User: The target is an RND transporter from Alphaproteobacteria: MKYLITLAFAMFTATAQAESHADAAAVEMSSGTITKVDSQWNRLTIDHGPLVNLDMEAMTMVFEVADPAMIEGLAEGQEIEFLADRVKGKLTVTEIAAE

The starting design is a 94-residue minibinder: ETLEEILKKIKKLFEEFKEEPKGKKAEEAIKTFKELNQKAFKLDNEFLIQLDEKKLSKEERKKFDKEFEKKAEKRTKRIKKYKKILKKLLEENQ

Co-folded model of the target and the binder:
Amino acid sequence: MKYLITLAFAMFTATAQAESHADAAAVEMSSGTITKVDSQWNRLTIDHGPLVNLDMEAMTMVFEVADPAMIEGLAEGQEIEFLADRVKGKLTVTEIAAE
Amino acid sequence: ETLEEILKKIKKLFEEFKEEPKGKKAEEAIKTFKELNQKAFKLDNEFLIQLDEKKLSKEERKKFDKEFEKKAEKRTKRIKKYKKILKKLLEENQ
Repeated sequence: MKYLITLAFAMFTATAQAESHADAAAVEMSSGTITKVDSQWNRLTIDHGPLVNLDMEAMTMVFEVADPAMIEGLAEGQEIEFLADRVKGKLTVTEIAAE
Repeated sequence: ETLEEILKKIKKLFEEFKEEPKGKKAEEAIKTFKELNQKAFKLDNEFLIQLDEKKLSKEERKKFDKEFEKKAEKRTKRIKKYKKILKKLLEENQ
């Protein structure tokens, strides 16, 4: 009982603290595979691992891109590391590093 | 299960945990919050996929983007509120 509360608390608070400190320092990039590139609407569909800064589980999600130049040279099936955040409530890729 | 149904469930779990702070209630509250958060992401994703399928003109797209932005922002604020409440409850009962 006591152990289960402590474990649950540590996991939840660690996420919240990382969120706070990540805003003030460096945020660790997340991994994903591009499943669709939409240059018309400047969107990427990414099959990604967990996004800790957003409390998002691994899923396939549609993202906006902050800079249309980020889409240049990207292709379906490409593995990337990226950062995403909410910009006016929309999930937006703010940084990309292609592998 | 709809977002409103999950919200009703989480409100009840928060009240129960506050009155009787047991580890099982904490686990249920955390699990239900994760469900709420994930449901919100899925709803946003479904809207964007449906919007792409409509093959809208540039002007029609701007109108629906504005509607999406408004809904996503509202959902985000609600989820952040419940995360803050849950965090406080867990910290006060450690």

Where do they meet?

Reply: The binder's second and third helices lie against target strands and loops, mainly the stretches from L54 to V62 and R86 to L91, plus W41 and R43. The binder also touches the target's N-terminal segment. All structures and binding outcomes here come from computation, not experiment.

User: What happens if the binder gets F to L at position 41, R to D at position 61 and E to L at position 69?

Reply: F41, on helix 2, nestles among the target's L54, M56, R86 and L91. On helix 3, R61 touches target W41 near R43, and E69 meets target K88 and K90. This mutant is predicted to diminish binding sharply. No reliable pose emerges. Losing the aromatic ring may matter, but the three swaps can't be separated.

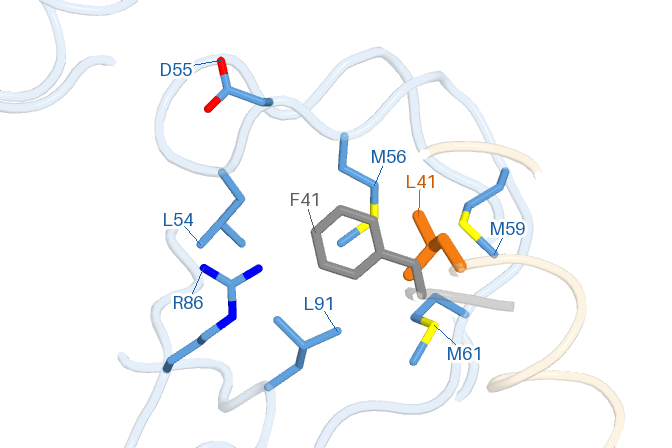
F to L at position 41, overlaid on the earlier pose, with the old side chain gray, the new one orange and target residues, including M56 and L91, blue. The close-ups each come from a single predicted structure, whose polar contacts are dashed; the description keeps to bonds found in a majority of the models.

User: And F to V at position 41, D to T at position 44 and N to I at position 45?

Reply: Beside F41 on helix 2, D44 grazes target M61, while N45 rests on M61 and hydrogen-bonds to the target backbone at T60 and V62. Together the swaps are predicted to diminish binding greatly, leaving no dependable pose. Valine fills less space than phenylalanine and isoleucine can't make side-chain hydrogen bonds, so either could contribute.

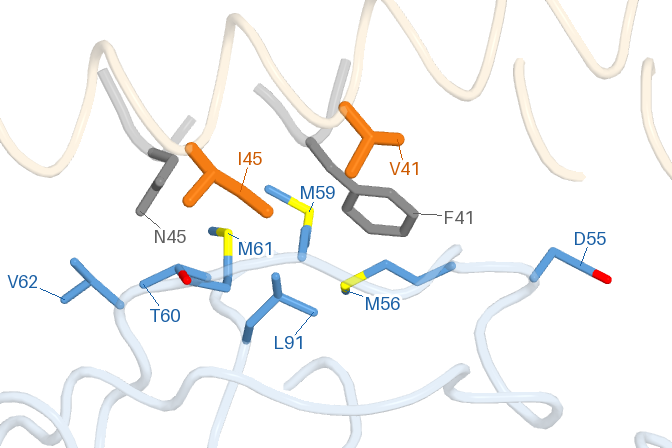
F to V at position 41 and N to I at position 45, overlaid on the earlier pose near target M56, T60 and V62.

User: What about F to Q at position 68?

Reply: F68, on helix 3, lies against target K90. The swap is predicted to diminish binding severely, and the binder can't be placed with confidence. The ring may cover lysine's hydrocarbon stem, or brace the binder's own helices, better than polar glutamine does.

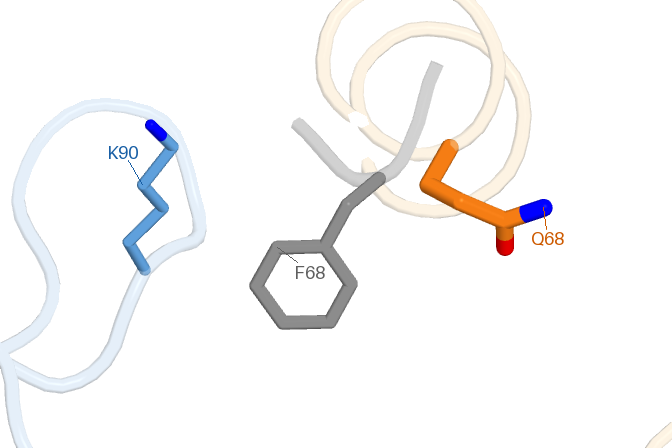
F to Q at position 68, overlaid on the earlier pose beside target K90.

User: How does Q to R at position 38 fare?

Reply: Q38, on helix 2, leans on target E57 and hydrogen-bonds to its backbone. Arginine is predicted to diminish binding. It only brushes E57, suggesting that an opposite charge doesn't make up for a well-placed amide.

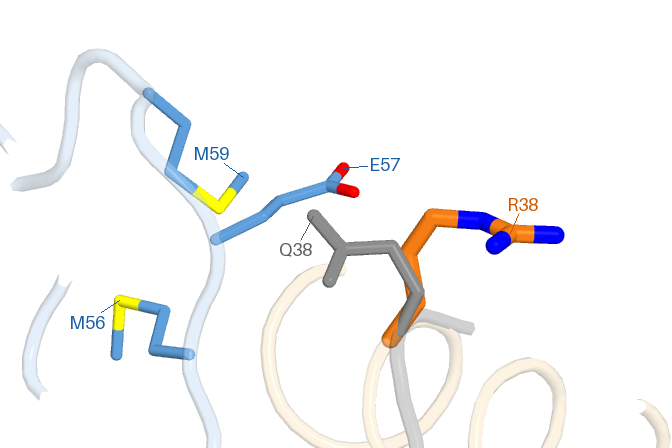
Q to R at position 38, with target M56, E57 and M59.

User: Take L to I at position 48, L to V at position 56 and E to W at position 91.

Reply: L48 on helix 2 touches target V62, L56 in a loop skims target W41, and E91 on helix 3 meets target F9. Predicted binding is about unchanged, so the swaps aren't kept. I48 holds V62 and adds target R43, V56 has no lasting contact, W91 stays on F9, and binder F17 reaches target I5. The conservative leucine replacements seem tolerated.

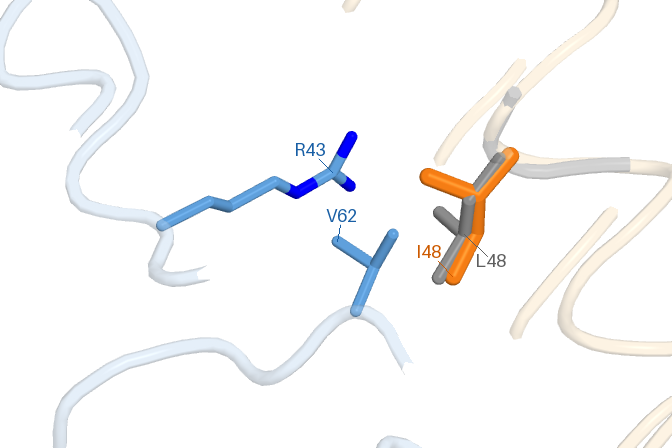
L to I at position 48, with target R43 and V62.

User: What of G to A at position 23, Q to Y at position 38 and E to K at position 91?

Reply: G23, in a loop, grazes target I5, while Q38 bonds to target E57 and E91 touches target F9. The combination is predicted to diminish binding sharply. Y38 lies on target M59 without the backbone bond, and neither A23 nor K91 keeps a stable contact. That missing bond is a plausible contributor, as with arginine.

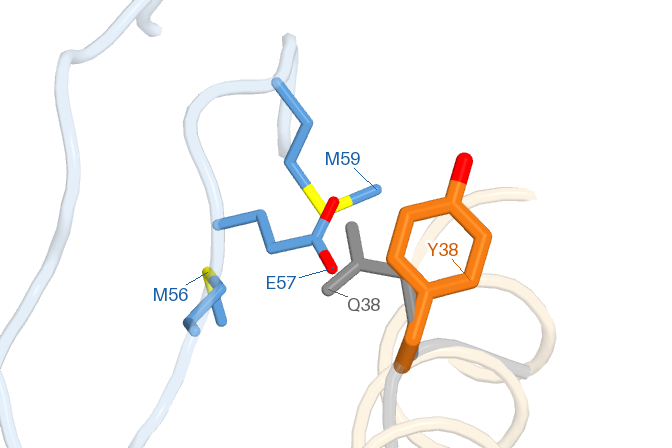
Q to Y at position 38, with target M56, E57 and M59.

User: And F to K at position 41?

Reply: F41 occupies the patch formed by target L54, M56, R86 and L91. Lysine is predicted to diminish binding drastically, with no trustworthy pose. A positive charge probably suits neither those greasy side chains nor the neighbouring arginine.

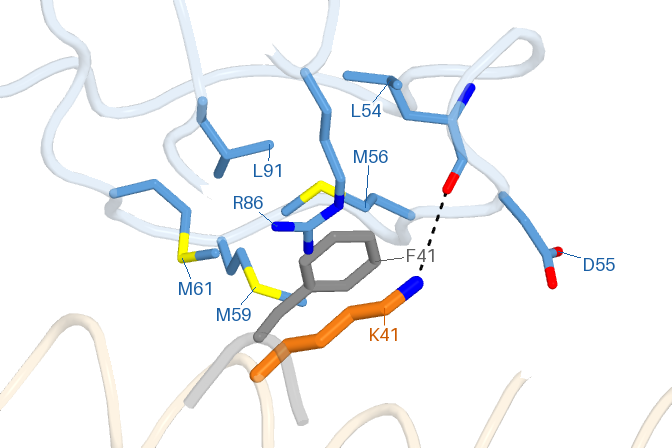
F to K at position 41, with target L54, M56, R86 and L91.

User: What does K to Y at position 87 do?

Reply: K87, on helix 3, has no regular partner on the target. The mutant is predicted to diminish binding. Tyrosine finds no partner either, but the pose moves. Binder K42 and I49 reach target M59 and V62, while binder N37, L48 and D65 lose their links to target D55, V62 and R43, respectively. Local contacts don't explain the movement.

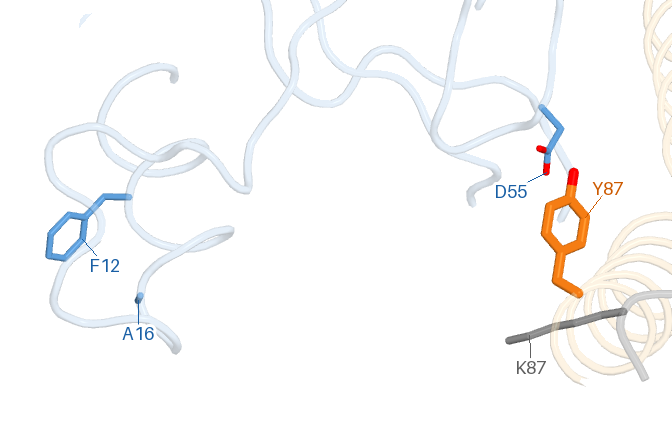
K to Y at position 87, with target F12, A16 and D55.

User: How about N to I at position 45, L to M at position 48 and D to E at position 52?

Reply: Along helix 2, N45 bonds to the target backbone, L48 touches target V62, and D52 sits near the similarly charged target D38. These swaps are predicted to diminish binding greatly, and no convincing pose forms. Both mutants carrying I45 behave this way, which points toward the lost hydrogen bonds without isolating them.

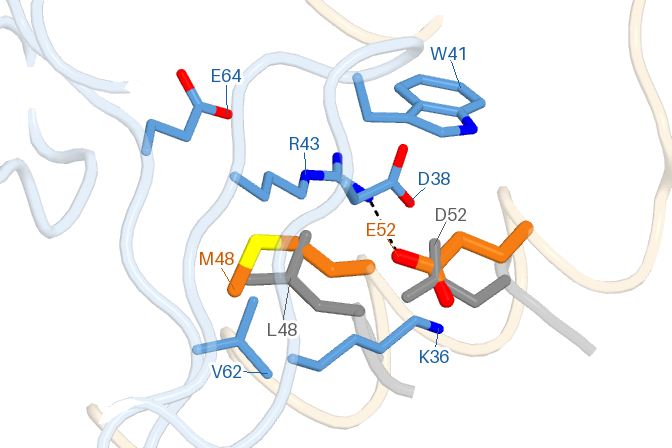
D to E at position 52 and L to M at position 48, overlaid on the earlier pose near target D38, R43 and V62.

User: And K to R at position 31, R to H at position 61 and T to I at position 76?

Reply: K31, on helix 2, has no consistent target contact. R61 lies on target W41 near R43, and T76, on helix 3, touches and hydrogen-bonds to target R86. This mutant is predicted to boost binding and replaces the start as the best design so far.

R31 remains unengaged, H61 keeps W41, and I76 fits against target R86 and G89. Binder I49 and D52 pick up target V62 and R43, while F41 trades target L54 for M59. Mostly neutral histidine may ease repulsion from R43, and isoleucine may improve packing, but neither can be credited separately.

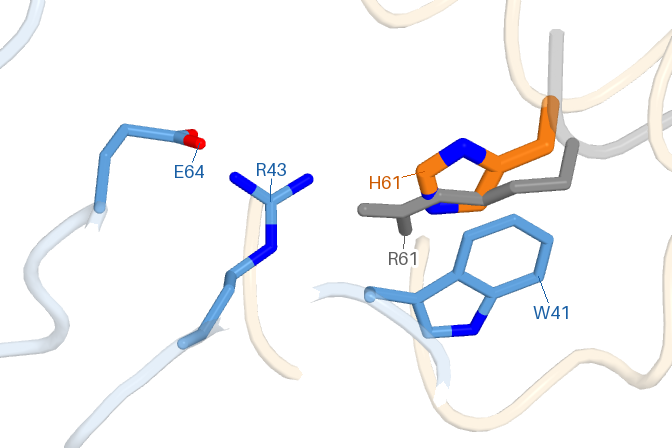
R to H at position 61, with target W41, R43 and E64.

User: On that design, what about L to H at position 48?

Reply: L48 rests on target V62. Histidine is predicted to diminish binding. It touches target R43, V62 and E64, and binder D44 gains a salt bridge to target R86, but binder D52 and D65 lose hold of R43. Since isoleucine seemed tolerated, an aliphatic side chain probably fits better here than a polar ring.

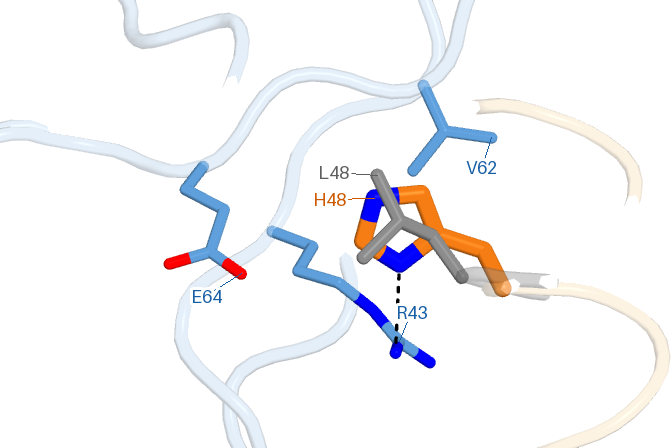
L to H at position 48, with target R43, V62 and E64.

User: What comes of K to Q at position 83?

Reply: K83, on helix 3, forms a salt bridge with target D55. The swap is predicted to leave binding much the same and isn't carried forward. Q83 only skims D55, the pose shifts, and binder Q38 reaches target M56. Either the bridge matters little or the rearrangement offsets its loss.

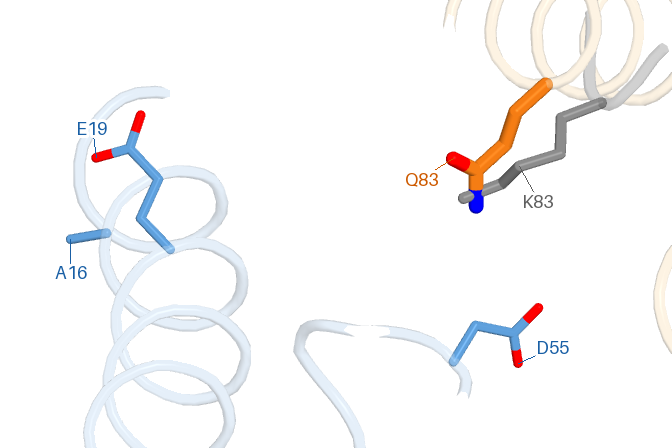
K to Q at position 83, with target A16, E19 and D55.

User: And D to E at position 44?

Reply: D44 makes only glancing contact with target M61. Glutamate is predicted to boost binding, so it joins the best design so far. E44 settles against M61 and forms a salt bridge with target R86. The extra methylene likely gives it the reach to do both.

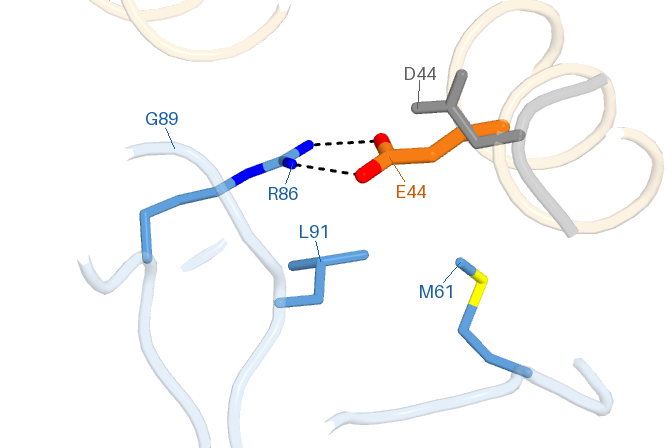
D to E at position 44, with target M61 and R86.

User: Consider K to L at position 34, Q to N at position 38 and A to F at position 72.

Reply: K34, on helix 2, lacks a stable target contact, Q38 bonds to target E57, and A72, on helix 3, sits against target G89. The trio is predicted to diminish binding.

L34 brushes target D55, N38 bonds to the backbone of both D55 and E57, and F72 loses G89. Binder N37 gains a hydrogen bond to the backbone of target L54, and binder K42 and D52 form salt bridges with target E57 and K36. However, binder I49 leaves target V62, and D52 leaves target W41 and R43. Bulk at position 72 may upset the fit, though it isn't isolated.

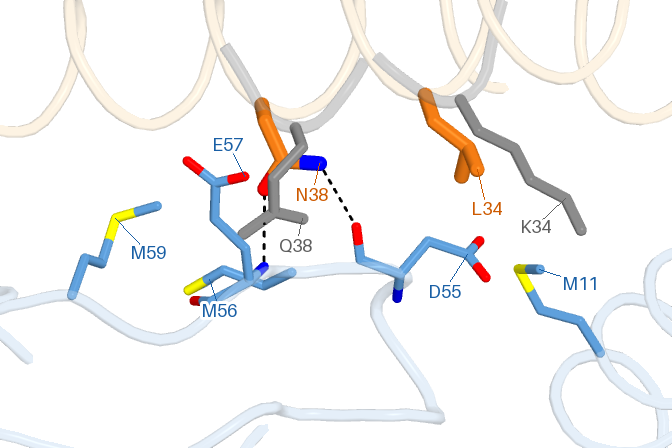
Q to N at position 38 and K to L at position 34 near target D55 and E57, with the old binder overlaid on the new pose.

User: What about F to Y at position 41, L to H at position 51 and A to E at position 72?

Reply: F41 now contacts target M56 and L91, L51 on helix 2 grazes target R43, and A72 meets target G89. This set is predicted to diminish binding steeply.

Y41 keeps its partners and adds packing and a backbone hydrogen bond with target L54. H51 has no lasting contact, and E72 keeps G89 while pairing with target R86. Other packing appears, but binder I49 and D52 again lose target V62, W41 and R43. Burying polar groups may cost more than the new bonds return, though no single swap can be blamed.

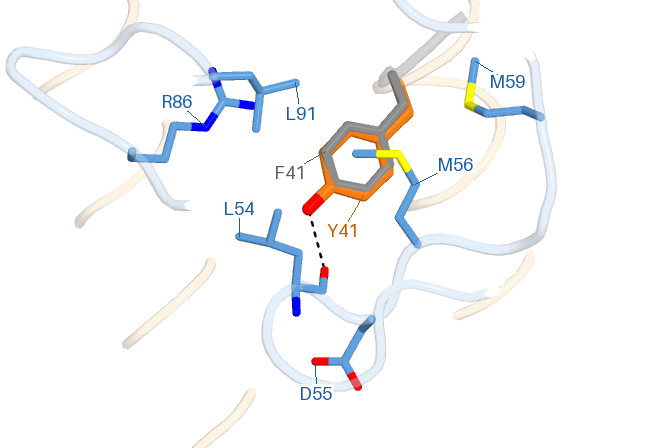
F to Y at position 41, with target L54, M56 and L91.

User: And Q to M at position 38, E to R at position 69 and A to P at position 72?

Reply: Q38 bonds to target E57, E69 lies along target K88 and K90, and A72 touches target G89. The mutant is predicted to diminish binding severely, and its placement is uncertain. Each swap could contribute: methionine lacks the amide, arginine brings positive charge toward two lysines, and proline tends to break helices.

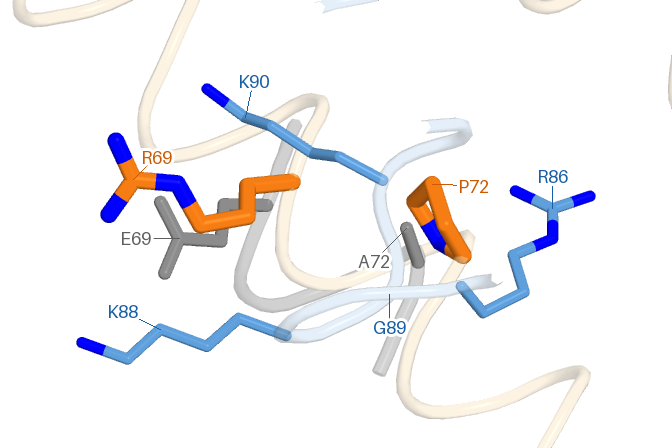
E to R at position 69 and A to P at position 72, overlaid on the earlier pose near target K88, G89 and K90.

User: Which design comes out best overall?

Reply: It combines K to R at position 31, D to E at position 44, R to H at position 61 and T to I at position 76, which together are predicted to boost binding greatly over the start, with a confidently modelled interface.

Its sequence is: ETLEEILKKIKKLFEEFKEEPKGKKAEEAIRTFKELNQKAFKLENEFLIQLDEKKLSKEEHKKFDKEFEKKAEKRIKRIKKYKKILKKLLEENQ

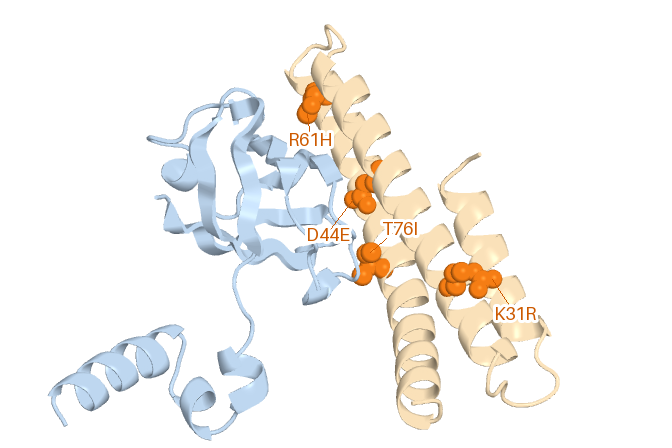
The whole final complex, with the target pale blue, the binder pale orange and side chains that differ from the start as orange spheres.

User: So what does this target want from a binder?

Reply: On helix 2, the predictions favor phenylalanine at 41 against target M56 and L91, glutamate at 44 reaching target M61 and R86, and an aliphatic residue at 48 on target V62. They also favor keeping the amides of Q38 and, less certainly, N45, which hydrogen-bond to the target backbone.

On helix 3, they favor keeping F68, although it has no steady target contact in the final model. Support for H61 against target W41, I76 against target R86, E69 beside target K88 and K90, and small A72 against target G89 comes only from combined swaps.

The predictions argue against positive charge at binder positions 38 and 41, histidine at 48, glutamine at 68 and tyrosine at 87. They also caution against extra hydrogen bonds or salt bridges that come at the expense of packing around target W41, R43 and V62.